# Side-chain swaps in a minibinder for a dihydroneopterin aldolase/epimerase domain

The target was a dihydroneopterin aldolase/epimerase domain-containing protein from Bacteria candidate phyla.

Target sequence: MFRVILSKITLRLYIGILKEEKVNKNTIVISIEYNEKRKYIVDYSSVYALVLKTAHSKKWLLLEDMAESIYKEIIKSNKQIMNLMVSVKKINPVKMKKCKDVEVIYDNK

Starting binder: GSEPRVTIRFSGDLSKEDVVRAFYRQAGAADLLDVPLDEETVEEVMALLSSGESLTTEEFRERARAVIARVRARQ

Computed backbone of the complex, before any changes:
Amino acid sequence: MFRVILSKITLRLYIGILKEEKVNKNTIVISIEYNEKRKYIVDYSSVYALVLKTAHSKKWLLLEDMAESIYKEIIKSNKQIMNLMVSVKKINPVKMKKCKDVEVIYDNK
Amino acid sequence: GSEPRVTIRFSGDLSKEDVVRAFYRQAGAADLLDVPLDEETVEEVMALLSSGESLTTEEFRERARAVIARVRARQ
């Protein structure tokens, strides 16, 4: 059993409910972790492509909705993946100067 | 595990009050930013964020809306 980590996939996206967020992009950092068996290798470049496609599929309002959608798209296309974790961070969120990031983790606990 | 769970974290140099105000901004309750925070409100929000690992996304949103509605009703 191997654990694959795609860490710090960094995007500039329109995401959020604030007026400033509708006209200014946020820096979003996405990390993906999953387990795979040696004989059922998932092509991690296809997982990466799914992350990009899903993150750009619409203008998301809530980080948890984007994280959930990314999780579901990965599982739908890769049913052999086990213990999937999706992390989505919004870096330096608008109007929260003391806050370095907001992170949403969507996983199967 | 049969169903995924959501966890939300705020990181930085944040007091509990800062976390509550960040929660308001994230949840679309910016109208509450100028309302003085009471201890009950701070505890409700901190409890919700602490329980996020046990909640589905829909459960989290429903509880978040309920917390905001209760705060608004106290105004």
């Amino acid at each position: 059993m191997f654990r694959v980590i795609l860490s710090k996939i960094t995007l500039r996206l329109y995401i959020g409910i604030l007026k400033e967020e509708k006209v200014n992009k946020n820096t979003i950092v996405i990390s993906i972790e999953y387990n795979e068996k040696r004989k059922y290798i998932v092509d991690y470049s296809s997982v990466y492509a799914l992350v990009l496609k899903t993150a750009h599929s619409k203008k998301w309002l809530l980080l948890e909705d984007m994280a959930e959608s990314i999780y579901k798209e990965i599982i739908k296309s890769n049913k052999q993946i086990m213990n999937l974790m999706v992390s989505v961070k919004k870096i330096n969120p608008v109007k929260m100067k003391k806050c370095k990031d907001v992170e949403v983790i969507y996983d199967n606990k | 595990g049969s169903e995924p769970r959501v966890t939300i974290r705020f990181s930085g140099d944040l007091s509990k009050e800062d976390v509550v105000r960040a929660f308001y901004r994230q949840a679309g309750a910016a109208d509450l930013l100028d309302v003085p925070l009471d201890e009950e409100t701070v505890e409700e929000v901190m409890a919700l964020l602490s329980s996020g690992e046990s909640l589905t996304t829909e459960e989290f949103r429903e509880r978040a809306r309920a917390v905001i509605a209760r705060v608004r009703a106290r105004q």

Every structure and binding outcome here was predicted by computation, and none was measured.

## Arg9Glu

Carrying Arg9Glu, the binder was predicted to bind less well than the starting design. Arg9 sat in the binder's first strand, which paired with a target strand, and it held the target's Glu103 through both backbone hydrogen bonding and a salt bridge. The mutant could not be placed reliably on the target. Glutamate would have set one negative charge against another, a likely reason for the loss, and we kept arginine.

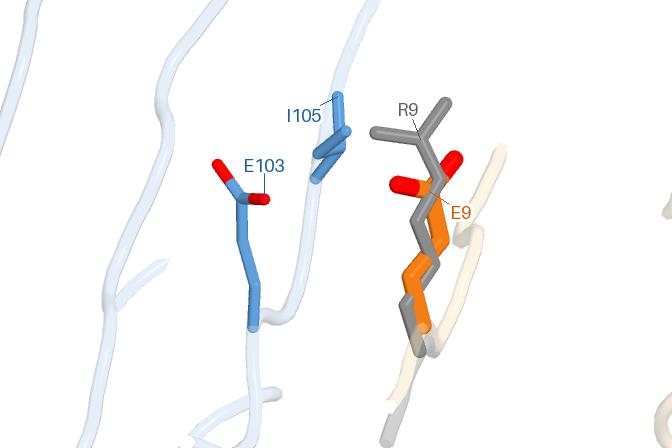
Arg9Glu beside the target's Glu103 and Ile105, with the old side chain gray, the new one orange and target residues blue. Dashes in these pictures mark polar contacts in a single prediction; the text counts only contacts that most of the models share.

## Ser11Arg/Gln26Glu

Under Ser11Arg/Gln26Glu, the predicted affinity moved upward. Ser11, further along the strand, had hydrogen-bonded to the target's Asp101. Arginine kept the backbone pairing with the target's Lys100 and Asp101, and it lay against Asp101 in a salt bridge, despite the like charge of the target's Lys89 nearby.

In the binder's first helix, Gln26 had only grazed the target. Glutamate formed a salt bridge with the target's Lys90 and rested on Met96, although it also approached the negative Glu21. Elsewhere, the binder's Thr57 lost its packing on the target's Glu64. Either new charge pair could have helped, and both swaps went into the best design so far.

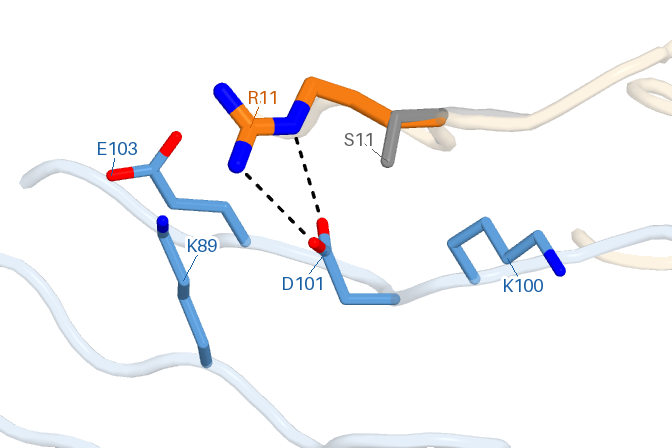
Ser11Arg with the target's Lys89, Lys100, Asp101 and Glu103.

## Gly28Ala/Arg61Asn

The Gly28Ala/Arg61Asn mutant's computed affinity was far lower than that of the best design so far. Gly28, in a binder loop, had brushed the target's Ile17, while Arg61, in the third helix, had made a salt bridge with the target's Asp65. No trustworthy complex emerged. Asparagine lacks the charge for that bridge, and alanine restricts a loop more than glycine does, so either might have been responsible. We kept neither.

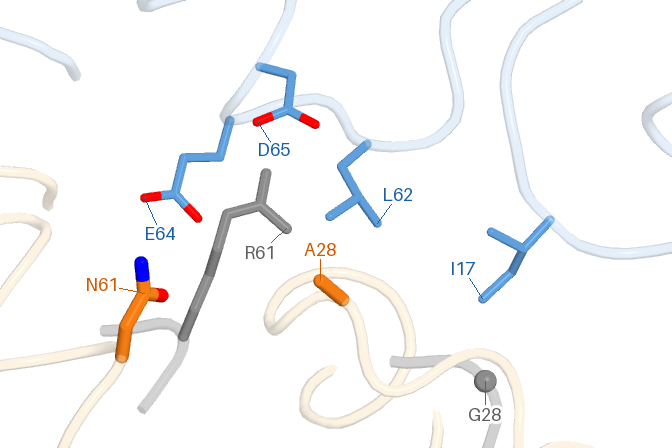
Gly28Ala/Arg61Asn near the target's Ile17, Leu62, Glu64 and Asp65.

## Arg25Phe

Next to the best design so far, the Arg25Phe mutant was predicted to bind worse. From the binder's first helix, Arg25 had lain against the target's Lys95 and Met96 and hydrogen-bonded to the Lys95 backbone. Phenylalanine kept that packing and added the target's Leu18, but its ring could not supply the hydrogen bond. A salt bridge also appeared between the binder's Asp18 and the target's Lys98. These gains apparently did not make up for arginine's polar tip, and Arg25 stayed.

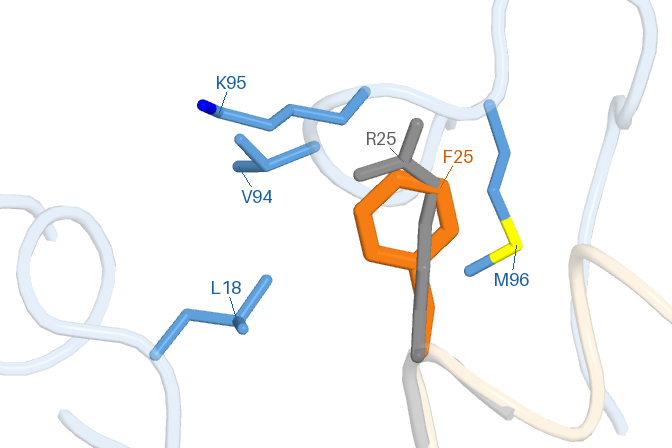
Arg25Phe among the target's Leu18, Val94, Lys95 and Met96.

## Arg11Ser/Arg61Thr

So here was the deal with Arg11Ser/Arg61Thr: it was predicted to bind far worse. The swaps removed the binder charges that had paired with the target's Asp101 and Asp65, and the mutant's position on the target was uncertain. Serine at 11 had been workable in the starting design, which cast some suspicion on the loss of Arg61, but that swap was not tested alone. Both arginines stayed.

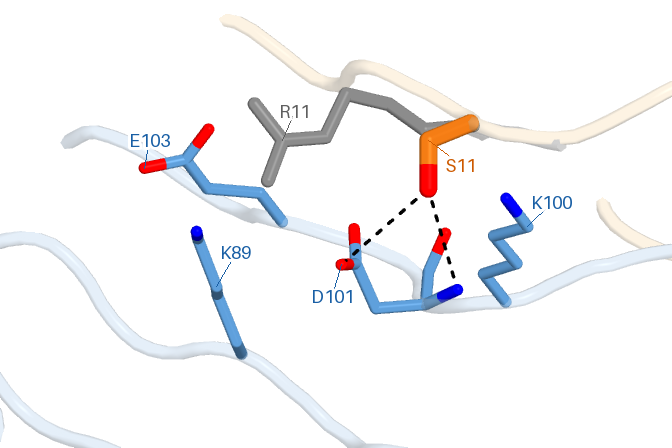
Arg11Ser with the target's Lys89, Lys100, Asp101 and Glu103.

## Arg25Ser/Glu26Met

For Arg25Ser/Glu26Met, the predicted result was a loss of binding relative to the best design so far. Serine gave up Arg25's packing and its hydrogen bond to the target's Lys95 backbone, only skimming Ile17 and Met96. Methionine gave up Glu26's salt bridge with the target's Lys90 and made faint contact with Leu62, Glu64 and Val102. The binder's Ile8 also came off the target's Val104. The first helix seemed to have lost much of its hold, though we could not divide the blame, and we dropped both swaps.

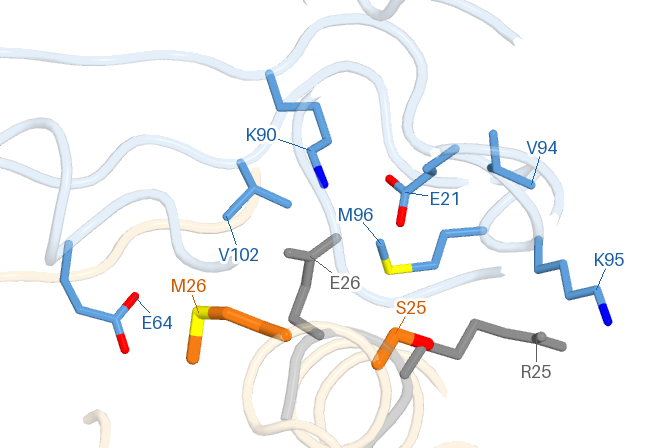
Arg25Ser/Glu26Met with the target's Glu21, Glu64, Lys90, Val94, Lys95, Met96 and Val102.

## Asp13Lys

With Asp13Lys, the binder's modelled binding was impaired. Asp13, in the loop after the first strand, had been hydrogen-bonded backbone to backbone with the target's Lys98. The mutant gave no dependable arrangement. Placing one lysine beside another may have caused repulsion, although the original contact had not involved the side chain. We retained aspartate.

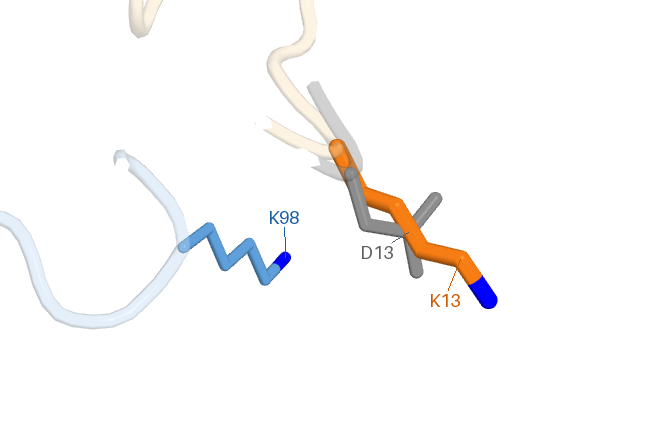
Asp13Lys beside the target's Lys98.

## Arg11Phe

Under Arg11Phe, the expected affinity fell steeply. Arg11 had offered the target's Asp101 both packing and an opposite charge, whereas phenylalanine could offer only a nonpolar ring. That was plausibly a poor match for an acidic patch, but no convincing complex formed to show it. The swap was discarded.

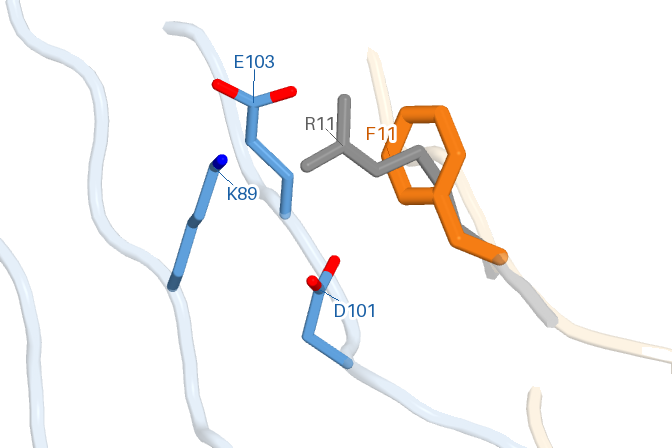
Arg11Phe near the target's Lys89, Asp101 and Glu103.

## Arg5Met

The Arg5Met mutant's predicted affinity was far below that of the best design so far. Arg5, early in the binder's strand, had paired its backbone with the target's Asp107, and the mutant could not be docked with any certainty. Methionine can make the same backbone bonds, so the contacts did not explain this result. We kept Arg5.

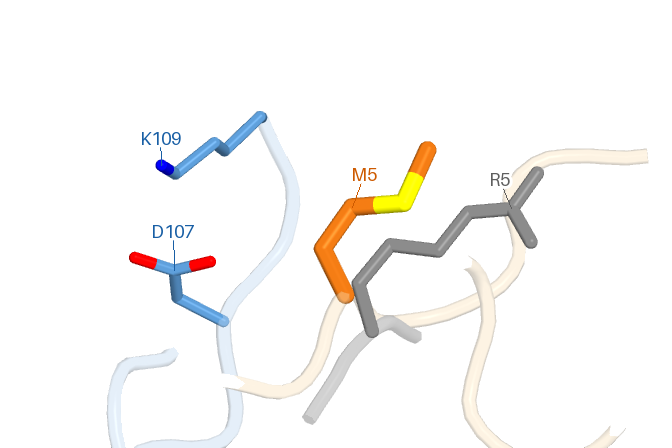
Arg5Met by the target's Asp107 and Lys109.

## Arg11Lys

Next to the best design so far, Arg11Lys was computed to bind far worse. This swap preserved the positive charge facing the target's Asp101, yet it left the binder without a well-defined placement. Charge alone evidently did not suffice. Arginine's broad, flat tip may have suited the site better than lysine's small amino group, and it stayed.

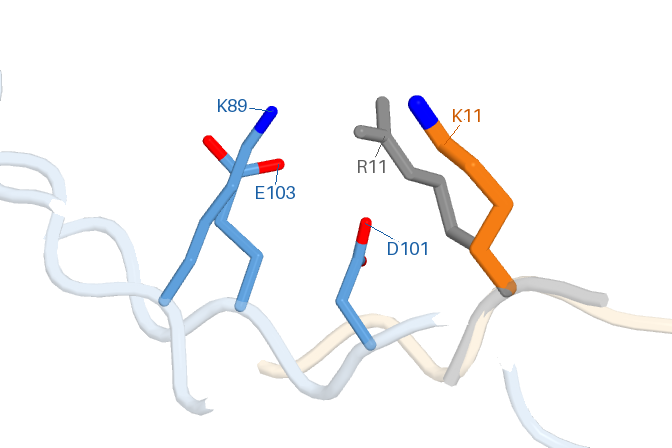
Arg11Lys near the target's Lys89, Asp101 and Glu103.

## Thr57Ala

Here was the story with Thr57Ala: it bound better in the prediction. Thr57, in the binder's third helix, had made only glancing contact with the target's Glu68 and Tyr106. Alanine settled against Tyr106, and so did the binder's Val6, suggesting that a smaller side chain let the surfaces close around the ring.

Other contacts shifted too. The binder's Arg25 left the target's Lys95, gaining packing on Leu18 and a salt bridge with Glu21, while the binder's Phe10 came away from the target's Cys99. This mutant became the best design so far.

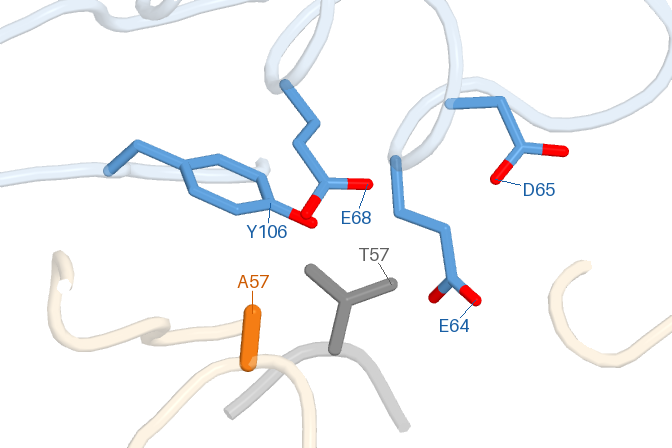
Thr57Ala with the target's Glu64, Asp65, Glu68 and Tyr106.

## Arg11Tyr

For Arg11Tyr, the computed result was rough parity with the best design so far. By now Arg11 had salt bridges to the target's Asp101 and Glu103. Tyrosine kept the backbone pairing, lay against both acids, hydrogen-bonded to Glu103 and removed the like charge near the target's Lys89. The binder's Arg61 also gained a salt bridge with the target's Glu64 and a hydrogen bond to Tyr106.

Tyrosine and arginine both combine a flat surface with hydrogen-bond donation, which phenylalanine and lysine each offer only in part. That might explain the pattern, although those two were tried before Thr57Ala. We stayed with arginine.

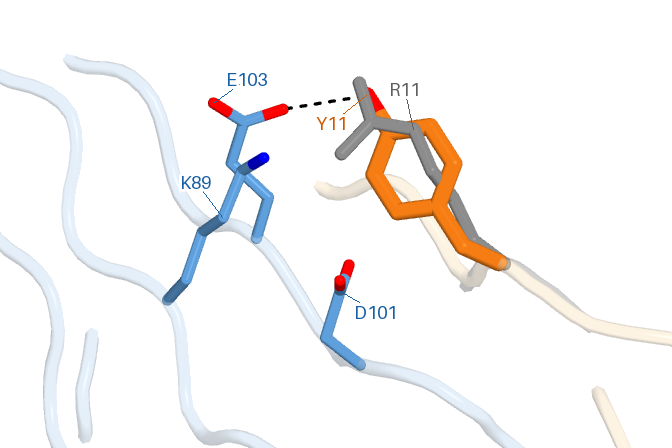
Arg11Tyr with the target's Lys89, Asp101 and Glu103.

## Ala27Gln

Carrying Ala27Gln, the binder was improved in predicted binding. Ala27, in the first helix, had scarcely reached the target's Leu62. The longer glutamine hydrogen-bonded to the target's Glu64, and the binder's Arg61 gained a hydrogen bond to the target's Tyr106. An amide long enough to reach the acid probably put an underused position to work, and we carried it forward.

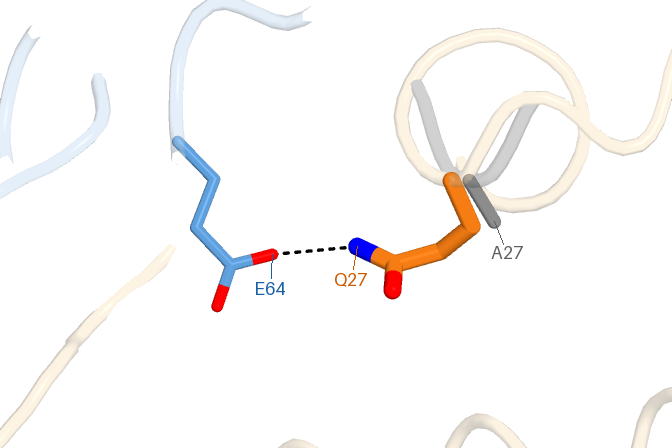
Ala27Gln beside the target's Glu64.

## Asp18Glu

Under Asp18Glu, the modelled affinity hardly moved. The binder's Asp18, in the first helix, had no lasting contact with the target, and the longer glutamate only just reached the target's Lys98. So light a touch presumably added little, and we did not keep it.

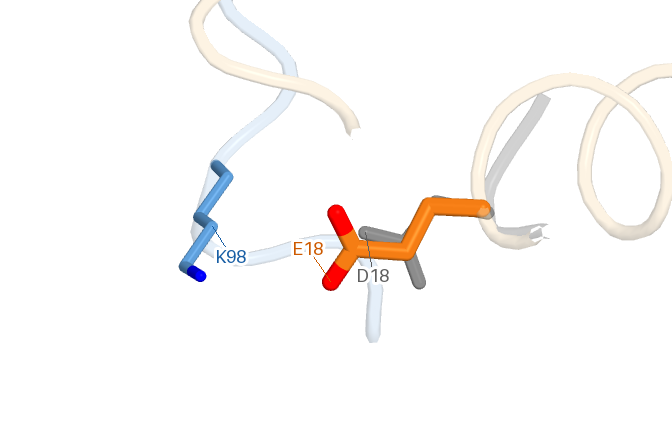
Asp18Glu near the target's Lys98.

## Arg25Ile

The Arg25Ile mutant's expected affinity was lower than that of the best design so far. Arg25 had been lying against the target's Ile17, Leu18 and Met96, with a salt bridge to Glu21 and a hydrogen bond to the Val94 backbone, despite the nearby positive Lys90. Isoleucine kept only the packing on Leu18 and Met96. The binder's Glu26 gained contact with the target's Met96 but also drew near the like-charged Glu21. As with phenylalanine, nonpolar packing seemed unable to replace a long side chain with a polar end, so Arg25 remained.

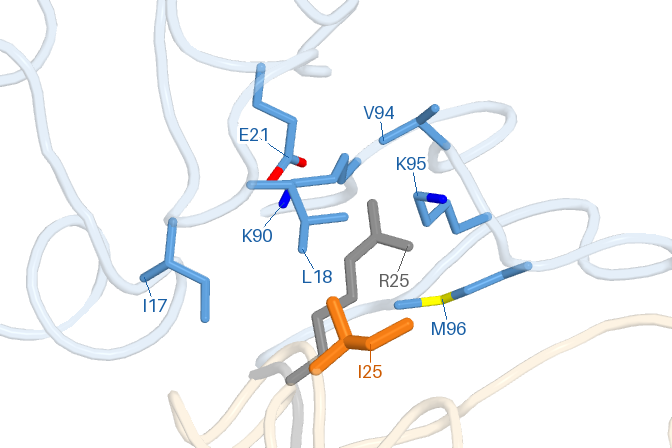
Arg25Ile among the target's Ile17, Leu18, Glu21, Lys90, Val94, Lys95 and Met96.

## Tyr24Phe

Next to the best design so far, Tyr24Phe was predicted to bind better. Neither ring at this position in the first helix made steady contact with the target. Elsewhere, the binder's Asp13 gained packing on the target's Lys98, its Glu26 approached the target's Glu21, and its Arg61 lost the hydrogen bond to the target's Tyr106. These mixed changes did not explain the gain. Removing the hydroxyl may have altered the binder's own packing, and we carried the swap forward.

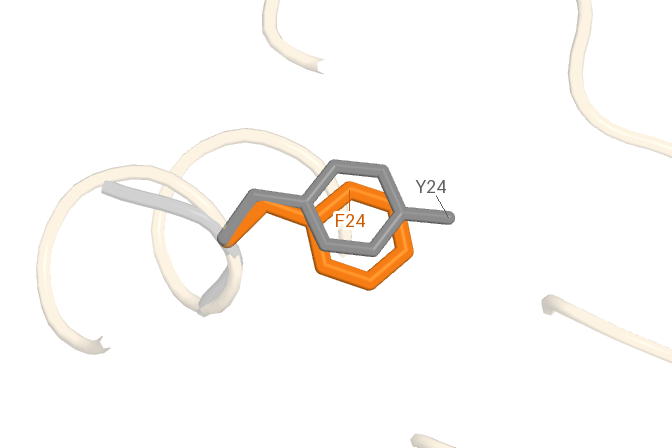
Tyr24Phe, with no target residue close enough to draw.

## Ser50Ala

So here was the deal with Ser50Ala: predicted binding was about the same. This position in the binder's second helix had no persistent target contact with either side chain, so the hydroxyl probably mattered little to the interface. We left serine in place.

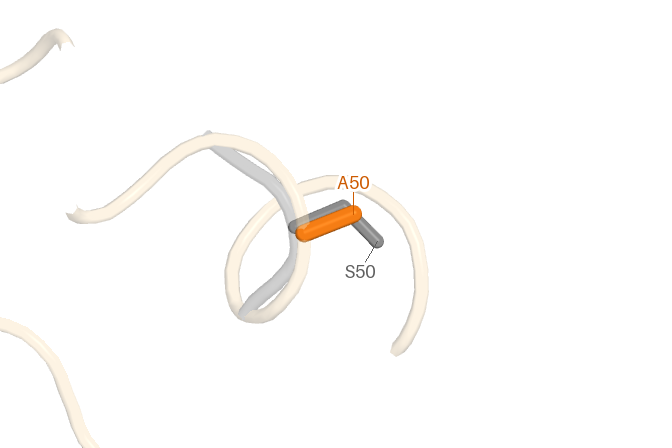
Ser50Ala, with no target residue within drawing range.

## Asp18Glu/Val67Ile

For Asp18Glu/Val67Ile, the modelled result was near parity with the best design so far. Where the binder's Asp18 had lacked a steady partner, glutamate made a salt bridge with the target's Lys98, but the binder's Asp13 lost its packing on that lysine. One contact may simply have replaced the other. Position 67, in the third helix, stayed clear of the target with either residue. Neither swap was kept.

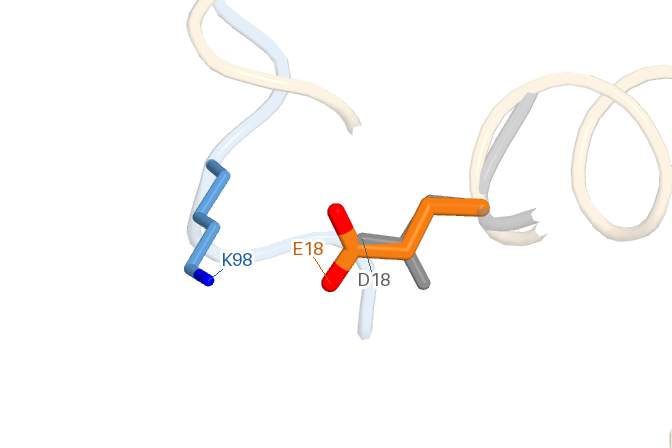
Asp18Glu with the target's Lys98.

## Asp18Glu/Ser51Ala

Carrying Asp18Glu/Ser51Ala, the binder was essentially unchanged in predicted binding. Again the binder's Glu18 paired with the target's Lys98 while Asp13 stopped packing there, and position 51, in the second helix, had no steady contact before or after. A new salt bridge had not been enough to improve the design, and we passed over both swaps.

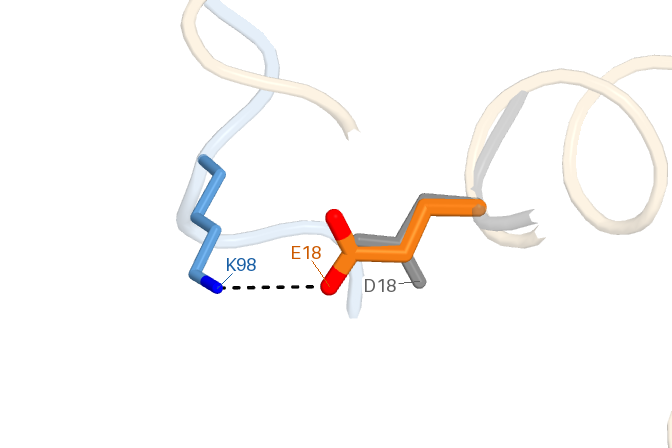
Asp18Glu beside the target's Lys98.

## Ser11Arg/Tyr24Phe/Gln26Glu/Ala27Gln/Thr57Ala

The best design overall carried these five swaps. It was predicted to bind far better than the starting design, and its interface was modelled with confidence.

Final binder: GSEPRVTIRFRGDLSKEDVVRAFFREQGAADLLDVPLDEETVEEVMALLSSGESLTAEEFRERARAVIARVRARQ

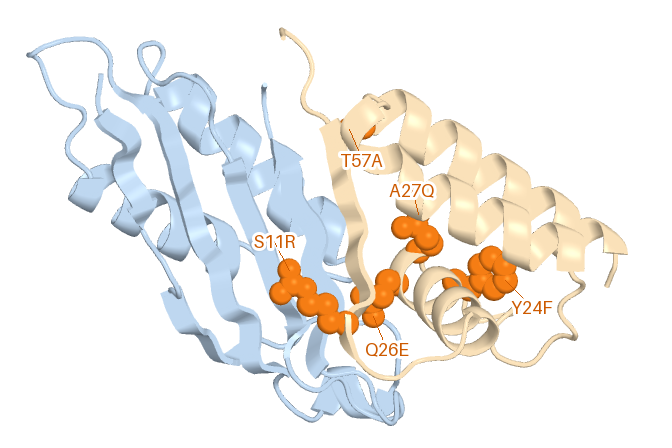
The whole final complex, with the target pale blue, the binder pale orange and the side chains that differ from the start as orange spheres.

So what did this target want? The predictions favored a binder strand paired along the target's Lys100 to Asp107, with the binder's Pro4, Val6, Ile8 and Phe10 covering the target's Tyr71, Tyr106, Val104 and Val102. Facing the acidic Asp101 and Glu103, they favored arginine at binder position 9 and arginine or tyrosine at 11. Arg5 and Asp13 were worth preserving at the ends of the pairing.

In the binder's first helix, they favored Arg25 for its combination of packing and polar bonds, Gln27 for reaching the target's Glu64, and Phe24 for reasons that remained unclear. Glu26 paired with the target's Lys90, though its benefit was never isolated. In the third helix, they favored a small Ala57 against the target's Tyr106. Arg61, finally paired with the target's Glu68, seemed prudent to keep, although it was only ever replaced alongside another swap.

The predictions argued against reversing the charge at binder positions 9 or 13, putting methionine at 5, using lysine or phenylalanine at 11, and reducing position 25 to a purely nonpolar side chain.